# Exploring a nanobody interface on a DUF177 protein

The surface this nanobody covers is mostly a set of strands, with hydrophobic side chains beside a cluster of charged ones. It belongs to a DUF177 domain-containing protein from Campylobacterales.

Target sequence: MKIEFRKITPNPTPFLLEREGYRCEGSFRKLSQKVVEITFHLSAESRLQCDRCASEYEHVIDEDMTLQVADGRFEGEDLDVIEFFDHVVDFDAIAVSEIETVRSDYHLCPACKENQGE

Starting nanobody: QVQLVESGGGLVQAGGSLTLSCVASGRTSSIGIMGWFRQAPGKEREFVAAIFLRSGSTNYADSVKGRFTISRDDAKNTVYLQMNSLKPEETAVYYCAALDPSGYVGDALTYSYWGQGTQVTVSS

The binder's CDR3 runs along target residues P14 to R19, CDR2 reaches from P14 to R23 and E25, and CDR1 touches L16. Numbering is sequential along each chain and follows no antibody scheme.

All structures and binding changes here come from computer prediction, with nothing measured in a lab. Each design adds a mutation to the reference, the best design so far, and is compared with it.

## S55Y

Binder S55, in CDR2, hydrogen-bonds to target E25. Is the S55Y design a stronger binder?

No, it is predicted to be weaker. Tyrosine rests against E25 without the hydrogen bond, and binder F52 loses contact with target L16. The ring may be too bulky for this spot.

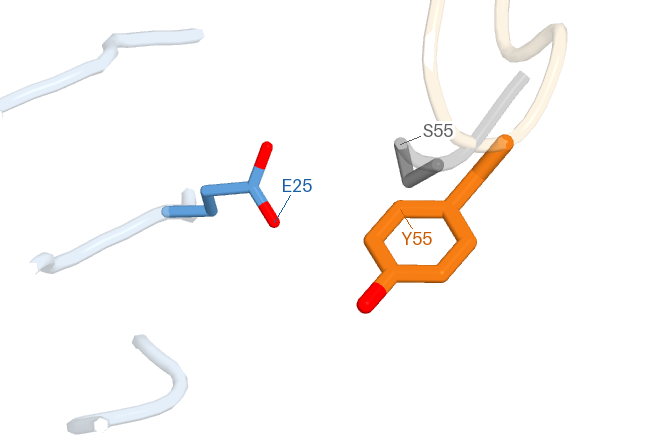
S55Y beside target E25, with the old side chain in gray, the new one in orange and target residues in blue. In every panel, a dashed line is a polar contact in that particular model; only those that persist from model to model count as bonds in the text.

## S55E

Is S55E, which puts a negative charge in place of that hydrogen-bonding serine, an improvement over the reference?

No, the prediction is a step backward. The glutamate forms a salt bridge with target R23 but sits near target E25, and binder F52 loses touch with L16 and E25. Repulsion and added bulk probably outweigh the bridge.

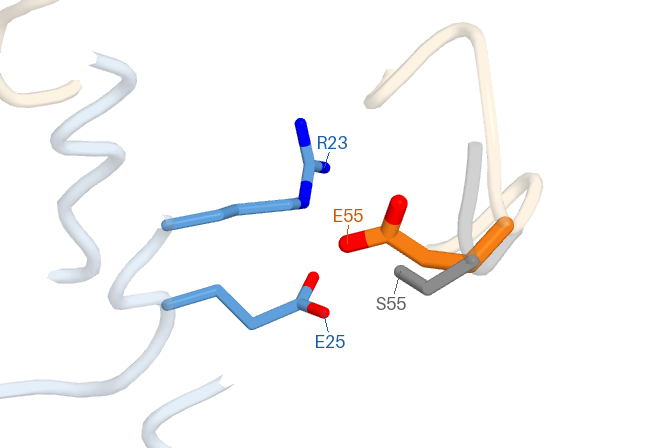
S55E with target R23 and E25.

## Y104W

Binder Y104, in CDR3, nestles against target I3, T13, F15 and F28. What happens to binding with Y104W?

Predicted binding gets weaker. Tryptophan keeps all those neighbors and adds target M1, so the contacts alone don't explain it. Its double ring may fit this largely hydrophobic patch less comfortably.

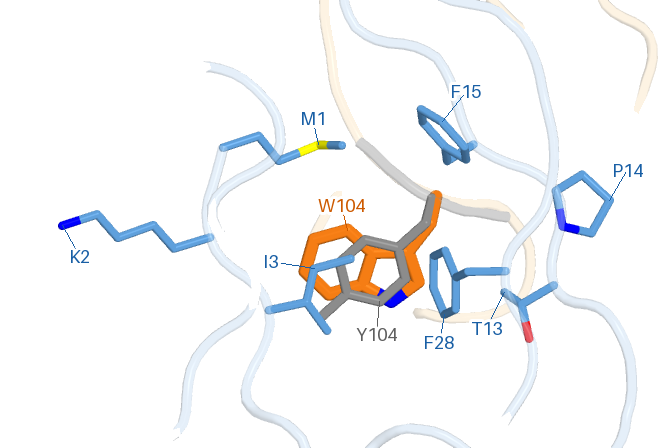
Y104W among target M1, I3, T13, F15 and F28.

## S55G

S55G removes the side chain that hydrogen-bonds to target E25. Does that make a stronger binder?

No, it is expected to bind about as well, and serine stays. Glycine has no lasting target contact, and binder F52 again loses L16. Both that contact and the hydrogen bond therefore look dispensable, which suggests that tyrosine and glutamate suffer from their size or charge.

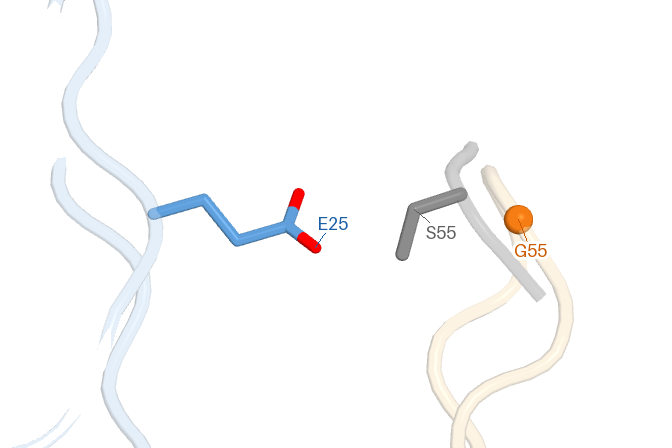
S55G next to target E25.

## S102Y

Binder S102, in CDR3, touches target L17 and hydrogen-bonds to R19 and the backbone of E18. Does S102Y improve on the reference?

No, it is a predicted setback. Tyrosine lies against target M1, L17 and R19 but makes neither hydrogen bond. Binder P101 gains a backbone hydrogen bond to E18, apparently too little to replace serine's short-range polar fit.

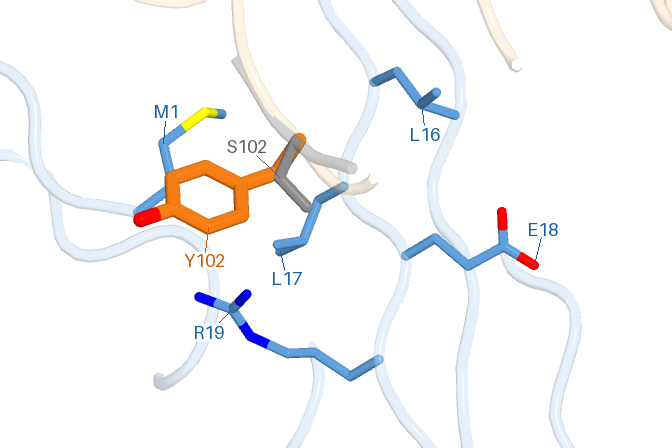
S102Y with target M1, L17, E18 and R19.

## F52S

The ring of binder F52, in CDR2, lies across target P14, F15, L16 and E25. What happens if we go with F52S?

Predicted binding gets much weaker. No reliable pose emerges, so the new contacts can't be described. The ring is probably an anchor, covering hydrophobic surface that a small, polar serine cannot.

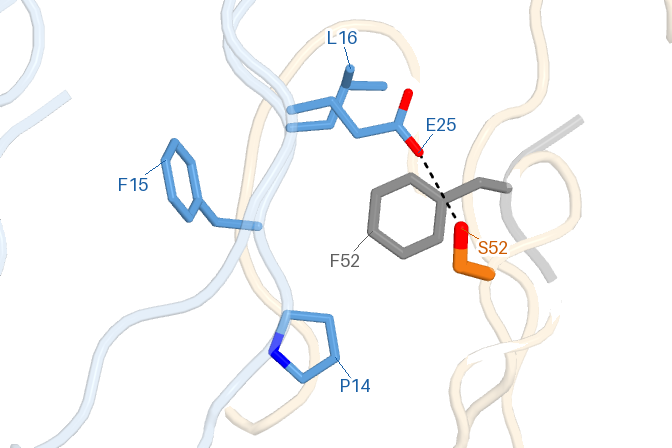
F52S with target P14, F15, L16 and E25.

## S102R

S102R swaps the serine that contacts target L17, E18 and R19 for a long, positive side chain. Is this design a stronger binder?

No, its modelled binding is about the same, and the mutation is not kept. The pose shifts, leaving arginine without a steady partner. Binder I33 now meets target F15, and binder F47 and A50 meet P14. Meanwhile binder F52 and G103 lose their links to L16, and Y104 loses I3. The rearrangement may compensate, so this is no evidence that arginine fits serine's site.

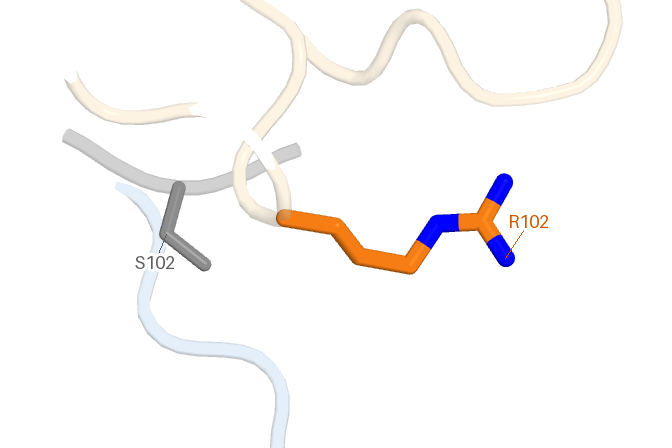
S102R with the old binder laid onto the new pose, where no target residue is close enough to be drawn.

## R54Q

Binder R54, in CDR2, leans on target R23, bringing two positive charges together. Is R54Q an improvement?

No, it is on par in the prediction, so arginine stays. Glutamine keeps the contact with R23, adds a hydrogen bond and removes the like charge. The original repulsion may simply cost little.

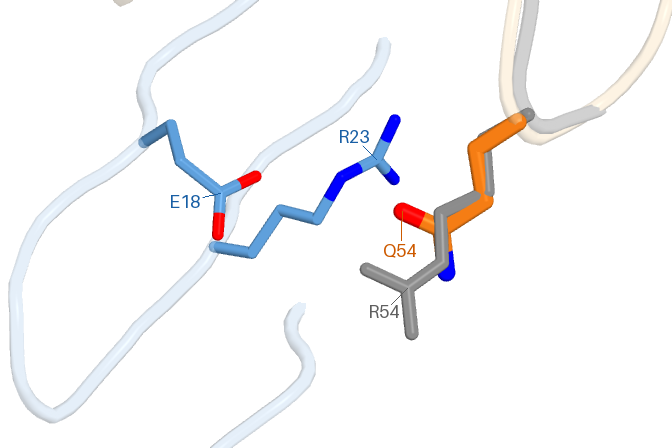
R54Q near target E18 and R23.

## S102V

What does S102V do to binding, with a compact hydrophobic group replacing the serine that hydrogen-bonds to target E18 and R19?

Binding is expected to weaken. Valine touches target M1 and L17 but has no polar group for either bond. As with tyrosine, binder P101 picks up a backbone bond to E18, and again this seems insufficient.

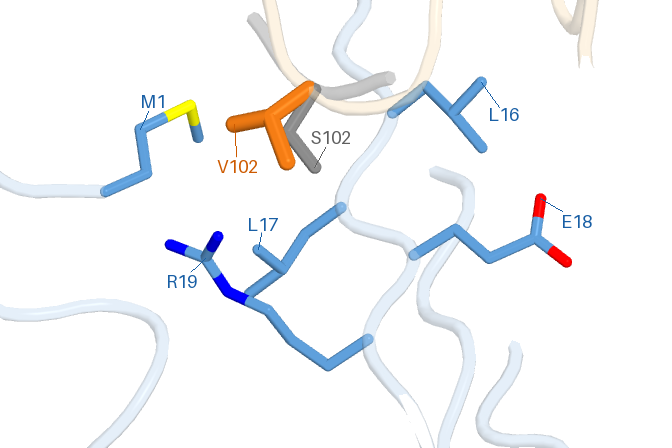
S102V with target M1, L17, E18 and R19.

## S102Q

S102Q offers target E18 and R19 a longer polar partner than serine. Does it bind more strongly?

No, the prediction is a weaker binder. Glutamine touches target M1 and L17 and retains a hydrogen bond to R19. However, the bond to the E18 backbone disappears, as does binder P101's contact with E18. In this pose, the site seems to need a side chain that is short as well as polar.

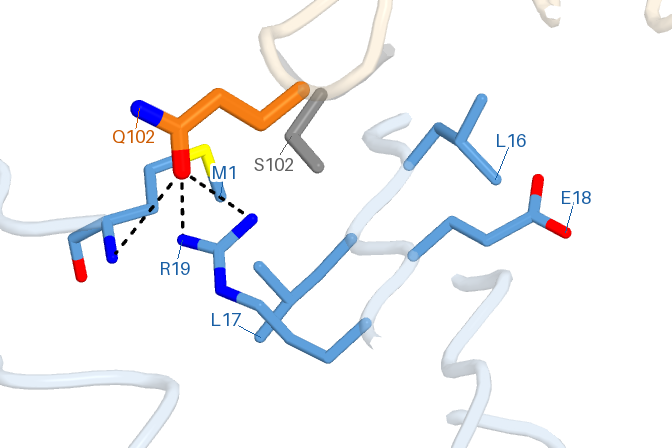
S102Q with target M1, L17, E18 and R19.

## G106Y

Binder G106, in CDR3, has no consistent contact with the target. Is G106Y an improvement over the reference?

Yes, predicted binding improves, and this design becomes the reference. Tyrosine settles against target P14, and aromatic rings often pair well with proline. Nearby, binder Y104 loses target T13 but gains M1 and a hydrogen bond to the K2 backbone. Both the new contact and this adjustment may contribute.

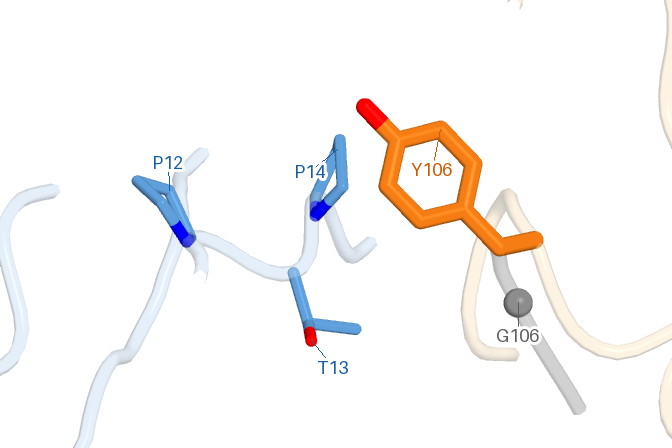
G106Y beside target P12, T13 and P14.

## G32D

Binder G32, in CDR1, only grazes target L16 and R23. What happens when G32D is added to the G106Y reference?

Computed binding falls sharply. Aspartate forms a salt bridge with R23, but it also presses on hydrophobic L16 and approaches negatively charged target E18, which binder P101 no longer touches. Repulsion, crowding or the loss of glycine's backbone freedom could each be responsible.

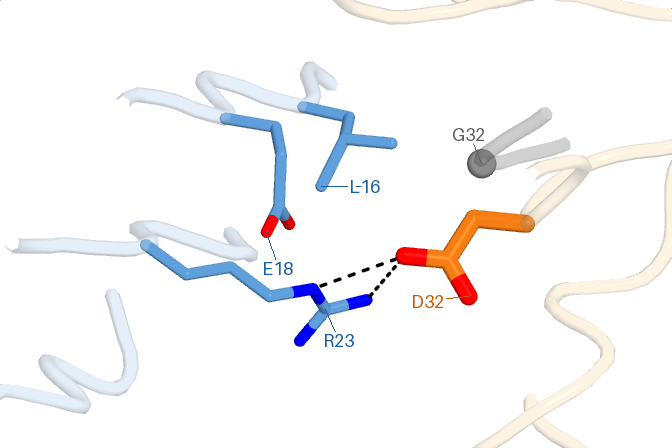
G32D with target L16, E18 and R23.

## Y106R

In the reference, binder Y106 rests on target P14. Is the Y106R design a stronger binder?

No, it is modelled as weaker. Arginine still touches P14, and binder V105 gains a contact with target F15, so lost contacts aren't the explanation. A flat ring probably complements proline better than a flexible, charged chain does.

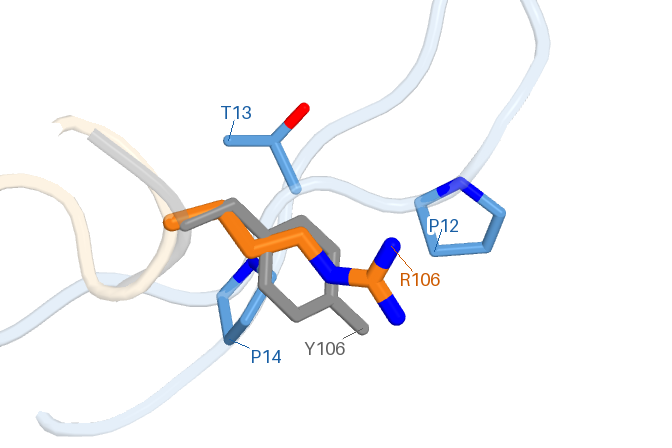
Y106R beside target P12, T13 and P14.

## Y104F

Binder Y104 now touches target M1, I3, F15 and F28 and hydrogen-bonds to the K2 backbone. Is Y104F, which removes its hydroxyl, an improvement?

Yes, it is a predicted improvement and joins G106Y in the reference. Phenylalanine gives up the hydrogen bond but keeps the other contacts, lies against K2 and reaches F91 in a target helix. Together with the tryptophan result, this suggests a pocket suited to a single nonpolar ring.

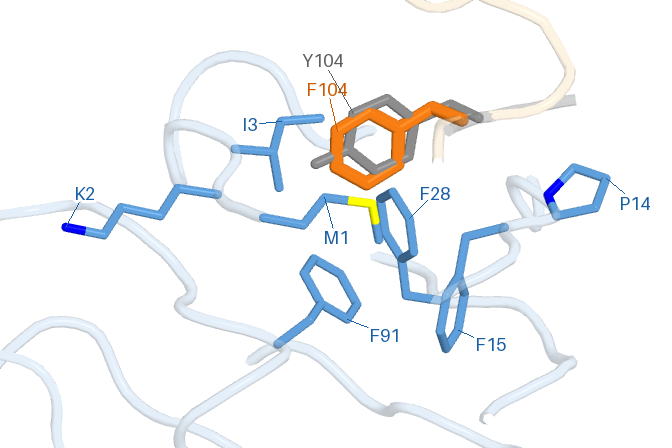
Y104F among target M1, K2, I3, F15, F28 and F91.

## F104P

Binder F104 is surrounded by target M1, K2, I3, F15, F28 and F91. What happens to binding with F104P?

It weakens in the prediction, so phenylalanine stays. Proline reaches only I3 and F28. It likely leaves much of the pocket empty and may also constrain the CDR3 backbone.

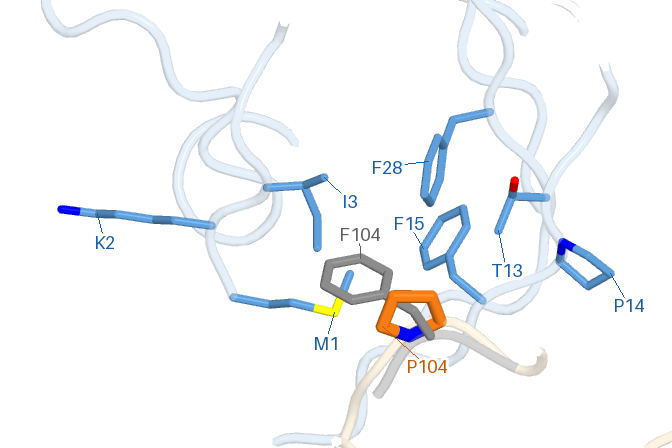
F104P with target M1, K2, I3, F15 and F28.

## The resulting design

The best design is Y104F+G106Y. It has a confidently modelled interface and is predicted to bind far better than the starting nanobody.

Final sequence: QVQLVESGGGLVQAGGSLTLSCVASGRTSSIGIMGWFRQAPGKEREFVAAIFLRSGSTNYADSVKGRFTISRDDAKNTVYLQMNSLKPEETAVYYCAALDPSGFVYDALTYSYWGQGTQVTVSS

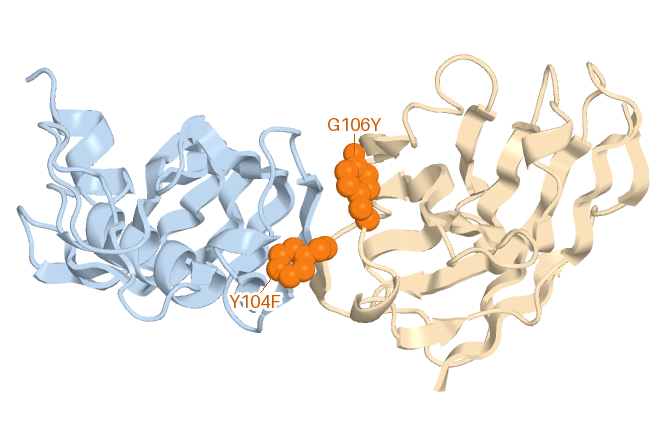
The whole final complex, with the target in pale blue, the binder in pale orange and the side chains changed by Y104F+G106Y as orange spheres.

## What does this target want from a binder?

The predictions favor aromatic rings at three binder positions. F52 covers target P14, F15 and E25. F104 fills the pocket around I3, F15, F28 and F91, where tyrosine, tryptophan and proline do less well. Y106 lies against T13 and P14 and outperforms both glycine and arginine.

Binder G103 and V105 hold the target strand through backbone hydrogen bonds to L16 and P14, though neither is tested by mutation. Beside them, the predictions favor a short, polar serine at 102 that reaches both R19 and the E18 backbone. Only arginine matches it, and in a shifted pose.

Binder position 55 does best when small, as serine or glycine, while 54 accepts arginine or glutamine. The changes to avoid are replacing F52 with a small polar residue, adding bulk at 55 and placing an acid at 32 or 55. Both acids reach target R23, but each lands near a target glutamate and lowers predicted binding.